The target is a PAS domain S-box-containing protein from Catenuloplanes indicus: MAAAVMLPAGLSGADAETWLHEAPFGLLAQDDAADPRFVYANRTAQWLFGYDREEFTGLPSRLSAAAADRTARAEFLESVRRNGFVRGYRGLRVTREGRPFWTEDVTVWNLEAGQAALIPRWTDA

The starting binder is an antibody Fv, numbered sequentially along each chain: VH: QVQLQQPGAELVKPGASVKLSCKASGYDFEILSLNWVKQRPGQGLEWIGNIFAYKGKTHYNEKFKNKATLTVDTSSSTAYMQLSSLTSDDSAVYYCANIGRRLAYWGQGTLVTVSA VL: DIVMTQAAPSVPVTPGESVSISCRSSKSYDPSDPFANLYWFLQRPGQSPQLLIYRVSNRASGVPDRFSGSGSGTAFTLRISRVEAEDVGVYYCLQGSNKSATFGAGTKLELK

Predicted structure:
């Protein structure tokens, strides 16, 4: 499935990358390892979770979910692997400092070698 | 509830090394960032460095780069600071602290006394 | 290296008065950087430091509203209205990020 993100007209290459990095929504990507690790987080995602780029890169993505939600999250991501993408996902996440919050209306889709998530909205837990 | 447990005191000889421990509980240790802070008697707080438990990534105050070594043992949820080549100037209370963007948790501190 | 300056080493105060404690930084604080922080801590006699203020002006959980922080750029102030006996201790500002941190030298609040 194609990414759910719609670029402004006329953007390509480096300009599109910059636009996505600076976008007001969170954008994350993880690899397809057995214990998947983040390989990308845009500026908004870094702000939401409290990890800078260096800290985010290689972090096991399961650690960004509240401990009680991790099994359900793993099952959800496996269903995305089978079905290609899911919209409207709601997940209980945790910041670097341990503060819980909800990500709302999340779109998750398969990449060639991993999965991506778009987080348009979040609320306090 | 996050807790950081430190031993109360260490008595060590000049020229020796000491390894101070900070055991974390009530927190997912892998995402823990631990700061180490020195306070000599009657003096202010000095930041030594920090360690991000995931992969053991460290940052140091230049003043302490050749004095302190920060490590973690994730299997025991414990962070360590080794102080080398001790002198009387190293006699101080040493705190470990998780200093986040909105929260801070401090250990009780370990009093290190360097005495012949 | 960032230098944090608290010019007053101590401030005597009468209970019920309001006081301000100043902190200056050699590096401007950027409020748009989500990883930059400017903190105030209180260390009461014989205790570990306690967080009072983060990001210049936000009170930490459980901190009374008589404590407030303000400032921008390189100049920051902690204000304590209606000082109480339990406010005795040393106040430290801290500027830092996830990669480095620098404390001010501290300002001791003493009751008269």
């Amino acid at each position: 499935m194609a990414a759910a993100v719609m670029l402004p007209a006329g953007l390509s290459g480096a300009d599109a990358e910059t636009w996505l990095h600076e976008a007001p929504f969170g954008l994350l990507a993880q690899d397809d390892a057995a214990d998947p690790r983040f390989v990308y987080a845009n500026r908004t995602a870094q702000w939401l979770f409290g990890y800078d780029r260096e800290e985010f890169t290689g972090l096991p993505s399961r650690l960004s979910a509240a401990a009680a939600d991790r099994t359900a999250r793993a099952e959800f991501l496996e269903s995305v692997r089978r079905n290609g993408f899911v919209r409207g996902y709601r997940g209980l996440r945790v910041t670097r400092e341990g503060r819980p919050f909800w990500t709302e209306d999340v779109t998750v889709w398969n990449l060639e070698a991993g999965q991506a998530a778009l987080i348009p909205r979040w609320t306090d837990a | 509830q996050v807790q950081l447990q430190q031993p109360g005191a260490e008595l060590v000889k000049p020229g020796a090394s000491v390894k101070l421990s900070c055991k974390a509980s009530g927190y997912d240790f892998e995402i823990l960032s631990l700061n180490w802070v020195k306070q000599r008697p009657g003096q202010g707080l000095e930041w030594i460095g920090n360690i991000f438990a995931y992969k053991g990534k460290t940052h140091y105050n230049e003043k302490f780069k050749n004095k302190a070594t920060l490590t973690v043992d994730t299997s025991s949820s414990t962070a360590y600071m080794q102080l080398s080549s001790l002198t009387s100037d190293d006699s101080a209370v040493y705190y470990c602290a998780n200093i986040g963007r909105r929260l801070a948790y401090w250990g009780q501190g370990t009093l290190v006394t360097v005495s012949a | 290296d960032i230098v944090m300056t608290q010019a007053a080493p101590s401030v005597p105060v009468t209970p019920g008065e309001s006081v301000s404690i100043s902190c200056r930084s050699s590096k401007s604080y950027d409020p748009s950087d989500p990883f930059a922080n400017l903190y105030w801590f209180l260390q009461r006699p014989g205790q570990s430091p306690q967080l009072l203020i983060y990001r210049v002006s936000n009170r930490a959980s459980g901190v009374p509203d008589r404590f407030s922080g303000s400032g921008s750029g390189t100049a920051f102030t902690l204000r304590i209205s209606r000082v109480e006996a339990e406010d005795v201790g040393v106040y430290y500002c801290l500027q830092g990020s996830n990669k480095s941190a620098t404390f001010g030298a501290g300002t001791k609040l003493e009751l008269k």

The target's site spans helical residues such as Trp47, Glu55 and Arg70, loops including Gly50 to Asp52 and Thr57 to Pro60, and the turn from Arg96 to Arg99. All structures and binding effects here come from computation rather than measurement. Each variant is compared with the baseline, the best design so far.

## Substitutions across three loops

Do heavy-chain Tyr27Ile, Asp28Gly and Tyr54Asp, with light-chain Pro34Asn, favour binding or disfavour it? They disfavour it, by prediction, and no reliable complex emerges. In the baseline, Asp28 forms a salt bridge with target Arg70, Tyr54 lies against target Leu59 and Pro60, and Pro34 rests on target Trp47. Any of these could be what the variant misses.

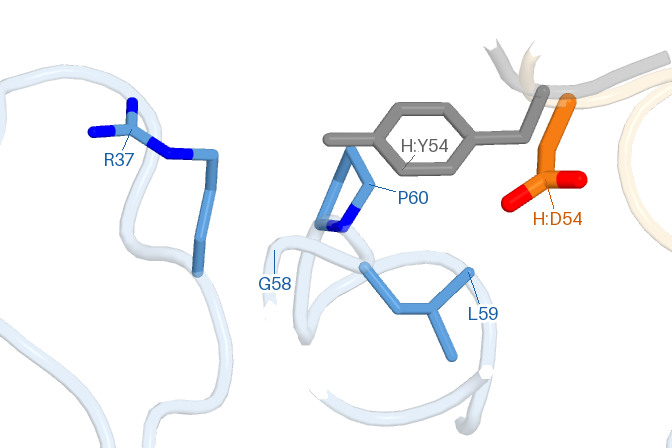
Heavy-chain Tyr54Asp near target Arg37, Leu59 and Pro60, with the old side chain gray, the new one orange and target residues blue. Dashes in these pictures mark polar contacts in a single prediction; the discussion ignores those that don't recur across predictions.

## Lysine at heavy-chain 54

Is heavy-chain Tyr54Lys alone a good idea or a bad one? A bad one: predicted binding drops, and the pose is uncertain. The CDR-H2 tyrosine hydrogen-bonds to target Arg37 and the Gly58 backbone while covering Leu59 and Pro60. A charged chain probably suits that nonpolar patch poorly.

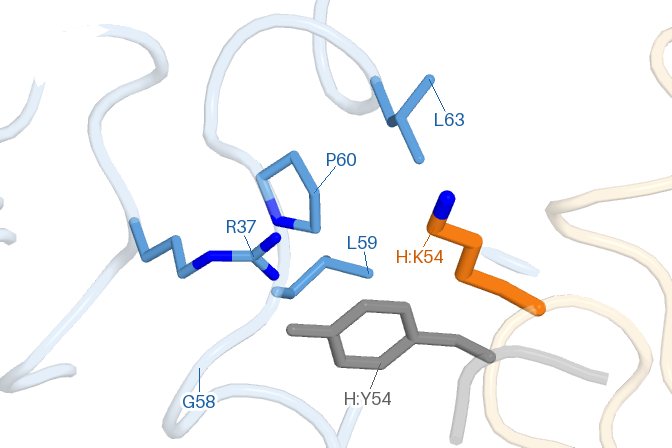
Heavy-chain Tyr54Lys near target Arg37, Leu59 and Pro60.

## Tryptophan and glycine

Do heavy-chain Tyr54Trp and Arg101Gly hurt or help? They hurt in the model, which finds no dependable pose. Glycine cannot supply the salt bridge from Arg101, in CDR-H3, to target Glu97, or its hydrogen bond to the Trp47 backbone. Tryptophan's own effect cannot be separated out.

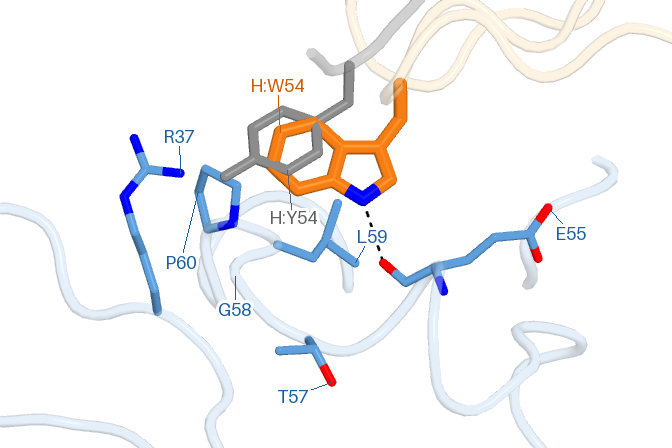
Heavy-chain Tyr54Trp near target Gly58, Leu59 and Pro60.

## Glutamine and leucine

Do heavy-chain Ser33Gln and Arg101Leu favour binding? Predicted binding hardly moves, so the baseline stays. Leucine keeps a backbone hydrogen bond to target Glu97 and avoids the like charge of Arg99, but loses the salt bridge and the Trp47 bond. Glutamine hydrogen-bonds to target Arg96, which serine only grazes, perhaps compensating.

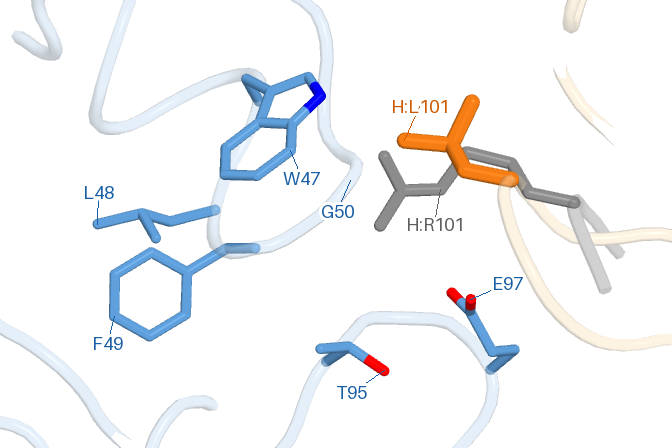
Heavy-chain Arg101Leu near target Trp47, Gly50 and Glu97.

## Rearranging heavy-chain charges

Are heavy-chain Tyr27Arg, Asp28Glu, Phe52Ile and Arg102Glu a good idea? They are: predicted affinity rises, and all four enter the baseline. In CDR-H1, Arg27 hydrogen-bonds to the backbone of target Arg96 and Glu97, where tyrosine only brushes Gly98, and Glu28 preserves the Arg70 salt bridge. Glu102 removes a positive charge beside target Arg99, plausibly easing repulsion. Ile52 keeps contact with target Glu55 but loses Tyr51. No single substitution can claim the gain.

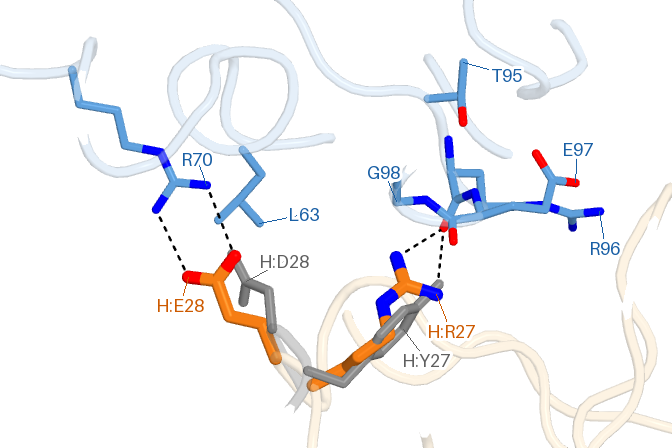
Heavy-chain Tyr27Arg and Asp28Glu near target Arg70, Arg96 and Glu97.

## Asparagine and tyrosine

Do heavy-chain Gly100Asn and light-chain Phe35Tyr help or hurt? They are predicted to hurt. Asn100 lies against target Glu97, while heavy-chain Leu103 loses its contact there. Tyr35 gains a hydrogen bond to the target Tyr51 backbone but loses phenylalanine's contact with Gly50. These exchanges do not clearly explain the drop.

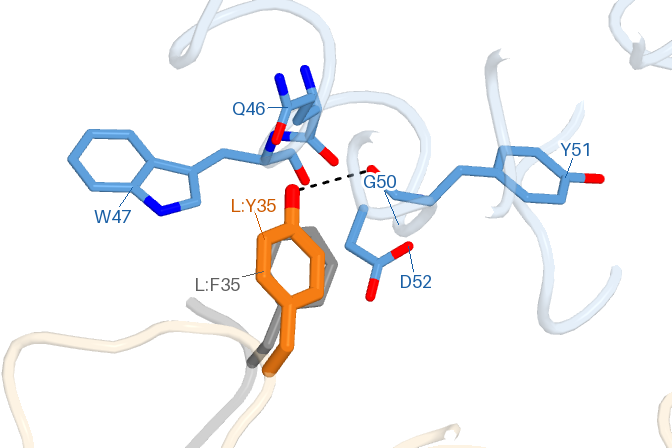
Light-chain Phe35Tyr near target Gln46, Gly50 and Tyr51.

## Heavy-chain 27 and 28

Do heavy-chain Arg27Tyr and Glu28Arg favour binding or disfavour it? The prediction disfavours them. The bonds to the backbone of target Arg96 and Glu97 disappear, as does the Arg70 salt bridge. Tyr27 instead touches target Ala67 and Arg28 touches Val94, apparently poor replacements for those polar pairings.

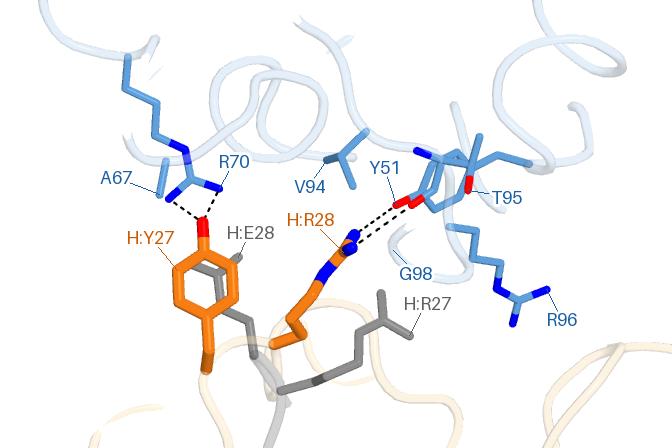
Heavy-chain Arg27Tyr and Glu28Arg near target Ala67, Arg70, Val94 and Arg96.

## Threonine and phenylalanine

Are heavy-chain Ile31Thr and Tyr54Phe a good idea or a bad one? A good one: modelled affinity rises, and both join the baseline. Thr31 still contacts target Leu63. Phe54 gives up tyrosine's hydrogen bond to the target Glu55 backbone but lies against Glu55, Gly58, Leu59 and Pro60, suggesting that the ring matters more than the hydroxyl. Heavy-chain Ser33 also gains a hydrogen bond to target Arg96, and Glu30 a salt bridge to Arg62, so the credit is uncertain.

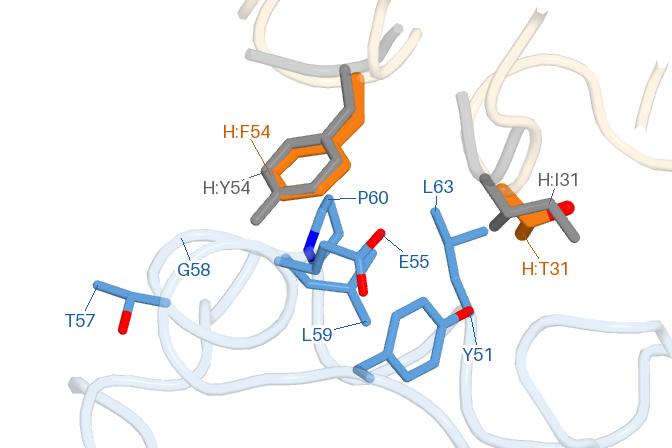
Heavy-chain Tyr54Phe and Ile31Thr near target Leu59, Pro60 and Leu63.

## Arginine and histidine

Do heavy-chain Lys57Arg and light-chain Asn98His hurt or help? They hurt predicted binding. Arg57 only skims target Glu54, against which lysine rests. In CDR-L3, Asn98 hydrogen-bonds to both target Asp52 and Glu55, whereas histidine holds only Asp52. The compact amide may fit this acidic pair better.

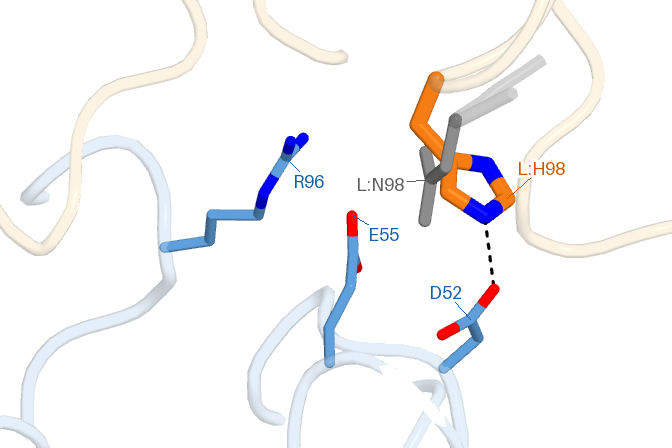
Light-chain Asn98His near target Asp52 and Glu55.

## Heavy-chain 54 and 102

Do heavy-chain Phe54Tyr and Glu102Ile favour binding? No, the model disfavours them. Tyr54 keeps the ring contacts and adds hydrogen bonds to the backbone of target Glu55, Thr57 and Leu59. Glu102, however, forms a salt bridge with target Arg99 in this baseline, and isoleucine finds no stable partner. That lost charge pair is a plausible cause, though it is not isolated.

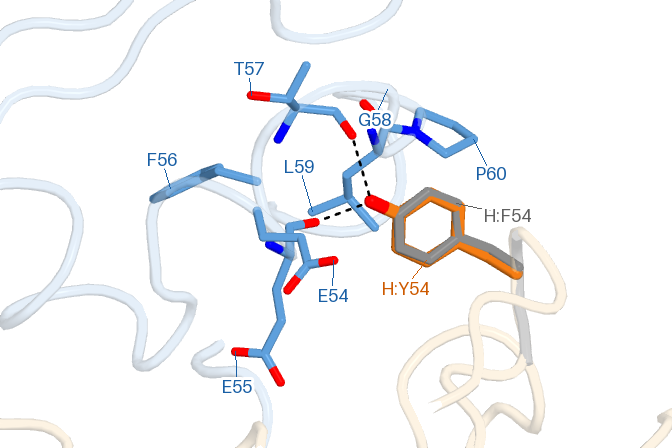
Heavy-chain Phe54Tyr near target Glu55, Thr57 and Leu59.

## Leucine and methionine

Are heavy-chain Phe54Leu and light-chain Pro34Met a good idea? Neither good nor bad: predicted binding holds steady, and the baseline stays. Leu54 retains only target Leu59 from the ring's broad footprint, while Met34 reaches beyond target Trp47 to Arg43 and Gln46. A loss and a gain may be cancelling.

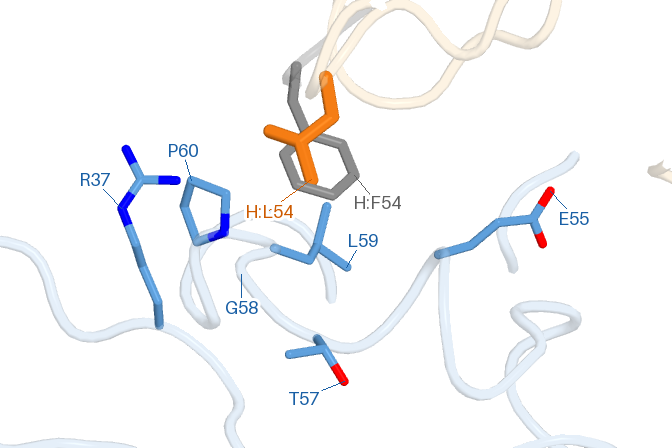
Heavy-chain Phe54Leu near target Gly58, Leu59 and Pro60.

## Heavy-chain 55 and 101

Do heavy-chain Lys55Arg and Arg101Leu help or hurt? They hurt, by computation. Arg55 repeats lysine's hydrogen bonds to the backbone of target Glu54 and Thr57. Leu101 touches target Gly50 but forfeits the Glu97 salt bridge and the Trp47 bond, and heavy-chain Ser33 lets go of target Arg96. Without the glutamine that accompanied this leucine earlier, the losses may go uncompensated.

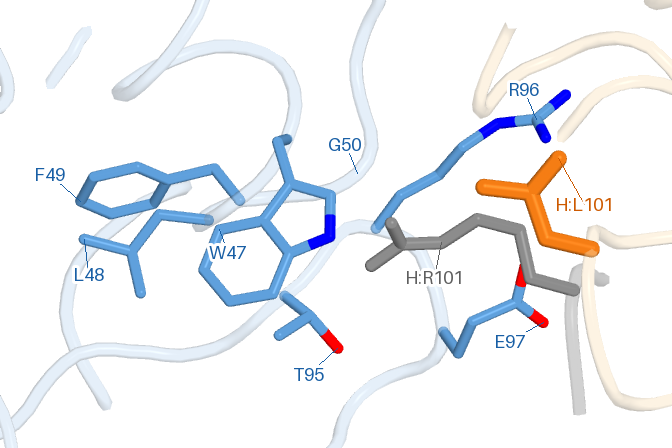
Heavy-chain Arg101Leu near target Trp47, Gly50, Arg96 and Glu97.

## Phenylalanine at heavy-chain 52

Does heavy-chain Ile52Phe favour binding or disfavour it? It favours predicted binding and enters the baseline. Isoleucine contacts only target Glu55, while the restored ring also meets Tyr51 and Arg96. A flat aromatic face probably fills this space better, even though heavy-chain Glu30 loses its target contacts. The earlier gain that included Phe52Ile therefore likely came from the accompanying substitutions.

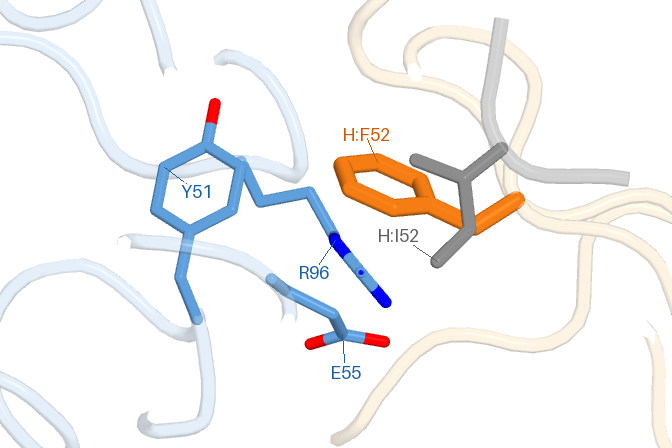
Heavy-chain Ile52Phe near target Tyr51, Glu55 and Arg96.

## Leucine at light-chain 35

Is light-chain Phe35Leu a good idea or a bad one? A bad one, as expected affinity falls. The CDR-L1 phenylalanine spans target Gln46, Gly50, Tyr51 and Asp52, but leucine reaches only Gly50 and Asp52. Being nonpolar seems insufficient here without the breadth of a ring.

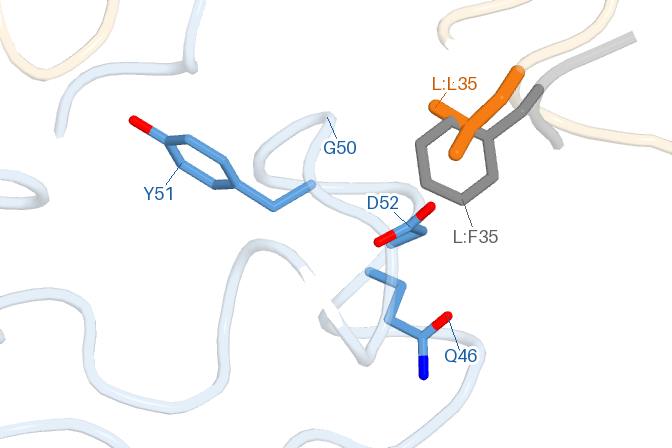
Light-chain Phe35Leu near target Gln46, Gly50, Tyr51 and Asp52.

## Threonine at heavy-chain 101

Does heavy-chain Arg101Thr hurt or help? It hurts badly in the prediction. Threonine still hydrogen-bonds to target Glu97, but the salt bridge and the Trp47 backbone bond vanish, and heavy-chain Leu103 slips off Glu97. Arginine's reach and charge probably both count; the milder results with leucine, in other contexts, suggest that bulk helps too.

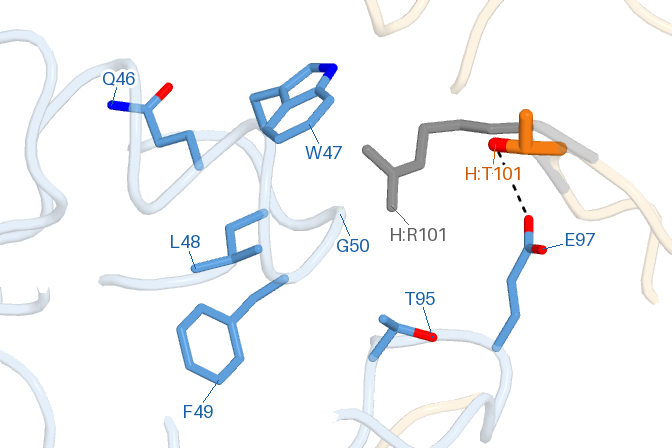
Heavy-chain Arg101Thr near target Trp47 and Glu97.

## Aspartate, tyrosine, arginine and proline

Do heavy-chain Arg27Asp, Phe52Tyr and Lys55Arg, with light-chain Asp33Pro, favour binding? They strongly disfavour it in the model, leaving no credible pose. Aspartate puts a negative charge where Arg27 bonds to the backbone of target Arg96 and Glu97. Tyrosine adds a hydroxyl near target Tyr51, and proline may reshape CDR-L1 near target Arg43. The cause remains unresolved.

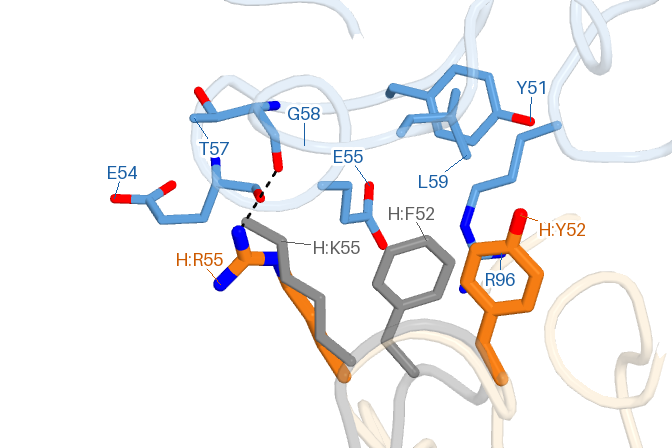
Heavy-chain Phe52Tyr and Lys55Arg near target Tyr51, Glu54, Glu55 and Thr57.

## Basic and polar side chains

Are heavy-chain Arg27Lys and Phe52His, with light-chain Phe35Arg and Lys99Arg, a good idea? No: predicted binding falls sharply, with no trustworthy complex to inspect. Both phenylalanines that contact target Tyr51 become polar residues, a plausible cost. Lysine may also fail to copy Arg27's backbone bonds, while Lys99 has little contact to lose.

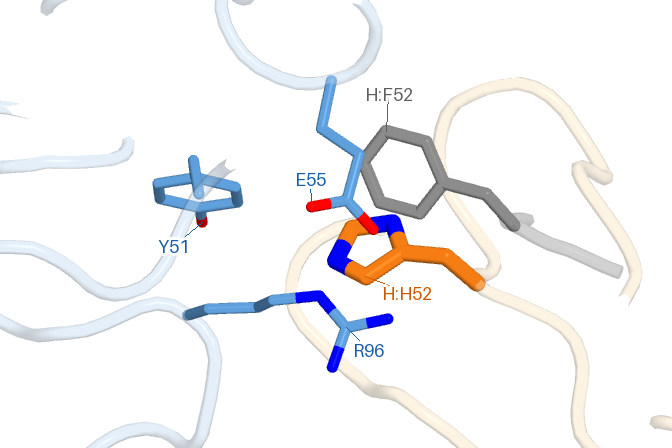
Heavy-chain Phe52His near target Tyr51, Glu55 and Arg96.

## What the target favours

The best design is the baseline reached with heavy-chain Ile52Phe: VH: QVQLQQPGAELVKPGASVKLSCKASGREFETLSLNWVKQRPGQGLEWIGNIFAFKGKTHYNEKFKNKATLTVDTSSSTAYMQLSSLTSDDSAVYYCANIGRELAYWGQGTLVTVSA VL: DIVMTQAAPSVPVTPGESVSISCRSSKSYDPSDPFANLYWFLQRPGQSPQLLIYRVSNRASGVPDRFSGSGSGTAFTLRISRVEAEDVGVYYCLQGSNKSATFGAGTKLELK

It differs from the start by heavy-chain Tyr27Arg, Asp28Glu, Ile31Thr, Tyr54Phe and Arg102Glu. It is predicted to bind far better, with moderate confidence in the modelled interface.

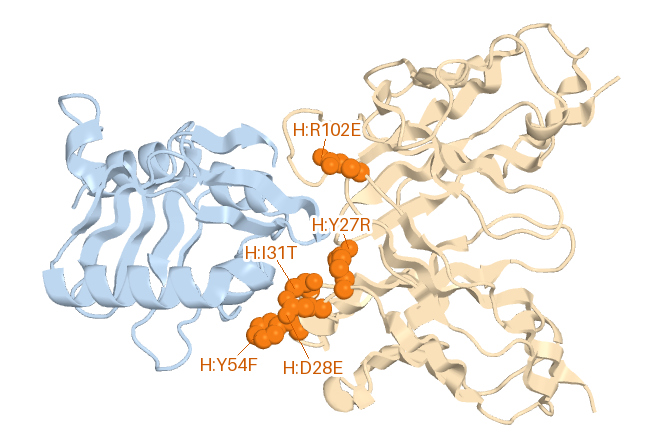
The final complex, with the target pale blue, the binder pale orange and side chains that differ from the start as orange spheres.

The predictions favour phenylalanine at heavy-chain 52 and light-chain 35, both against target Tyr51, and arginine at heavy-chain 101, linking target Glu97 to the Trp47 backbone. Single substitutions support each of these. Heavy-chain 54 appears to suit an uncharged side chain, such as phenylalanine, over target Leu59 and Pro60.

Evidence from combined substitutions favours heavy-chain Arg27 against the backbone of target Arg96 and Glu97, acids at heavy-chain 28 and 102 facing target Arg70 and Arg99, and light-chain Asn98 between target Asp52 and Glu55.

The predictions argue against charge at heavy-chain 54, short side chains at heavy-chain 101, and smaller aliphatic residues in place of the rings beside target Tyr51. They give little support to adding hydrogen bonds at the expense of existing packing or salt bridges.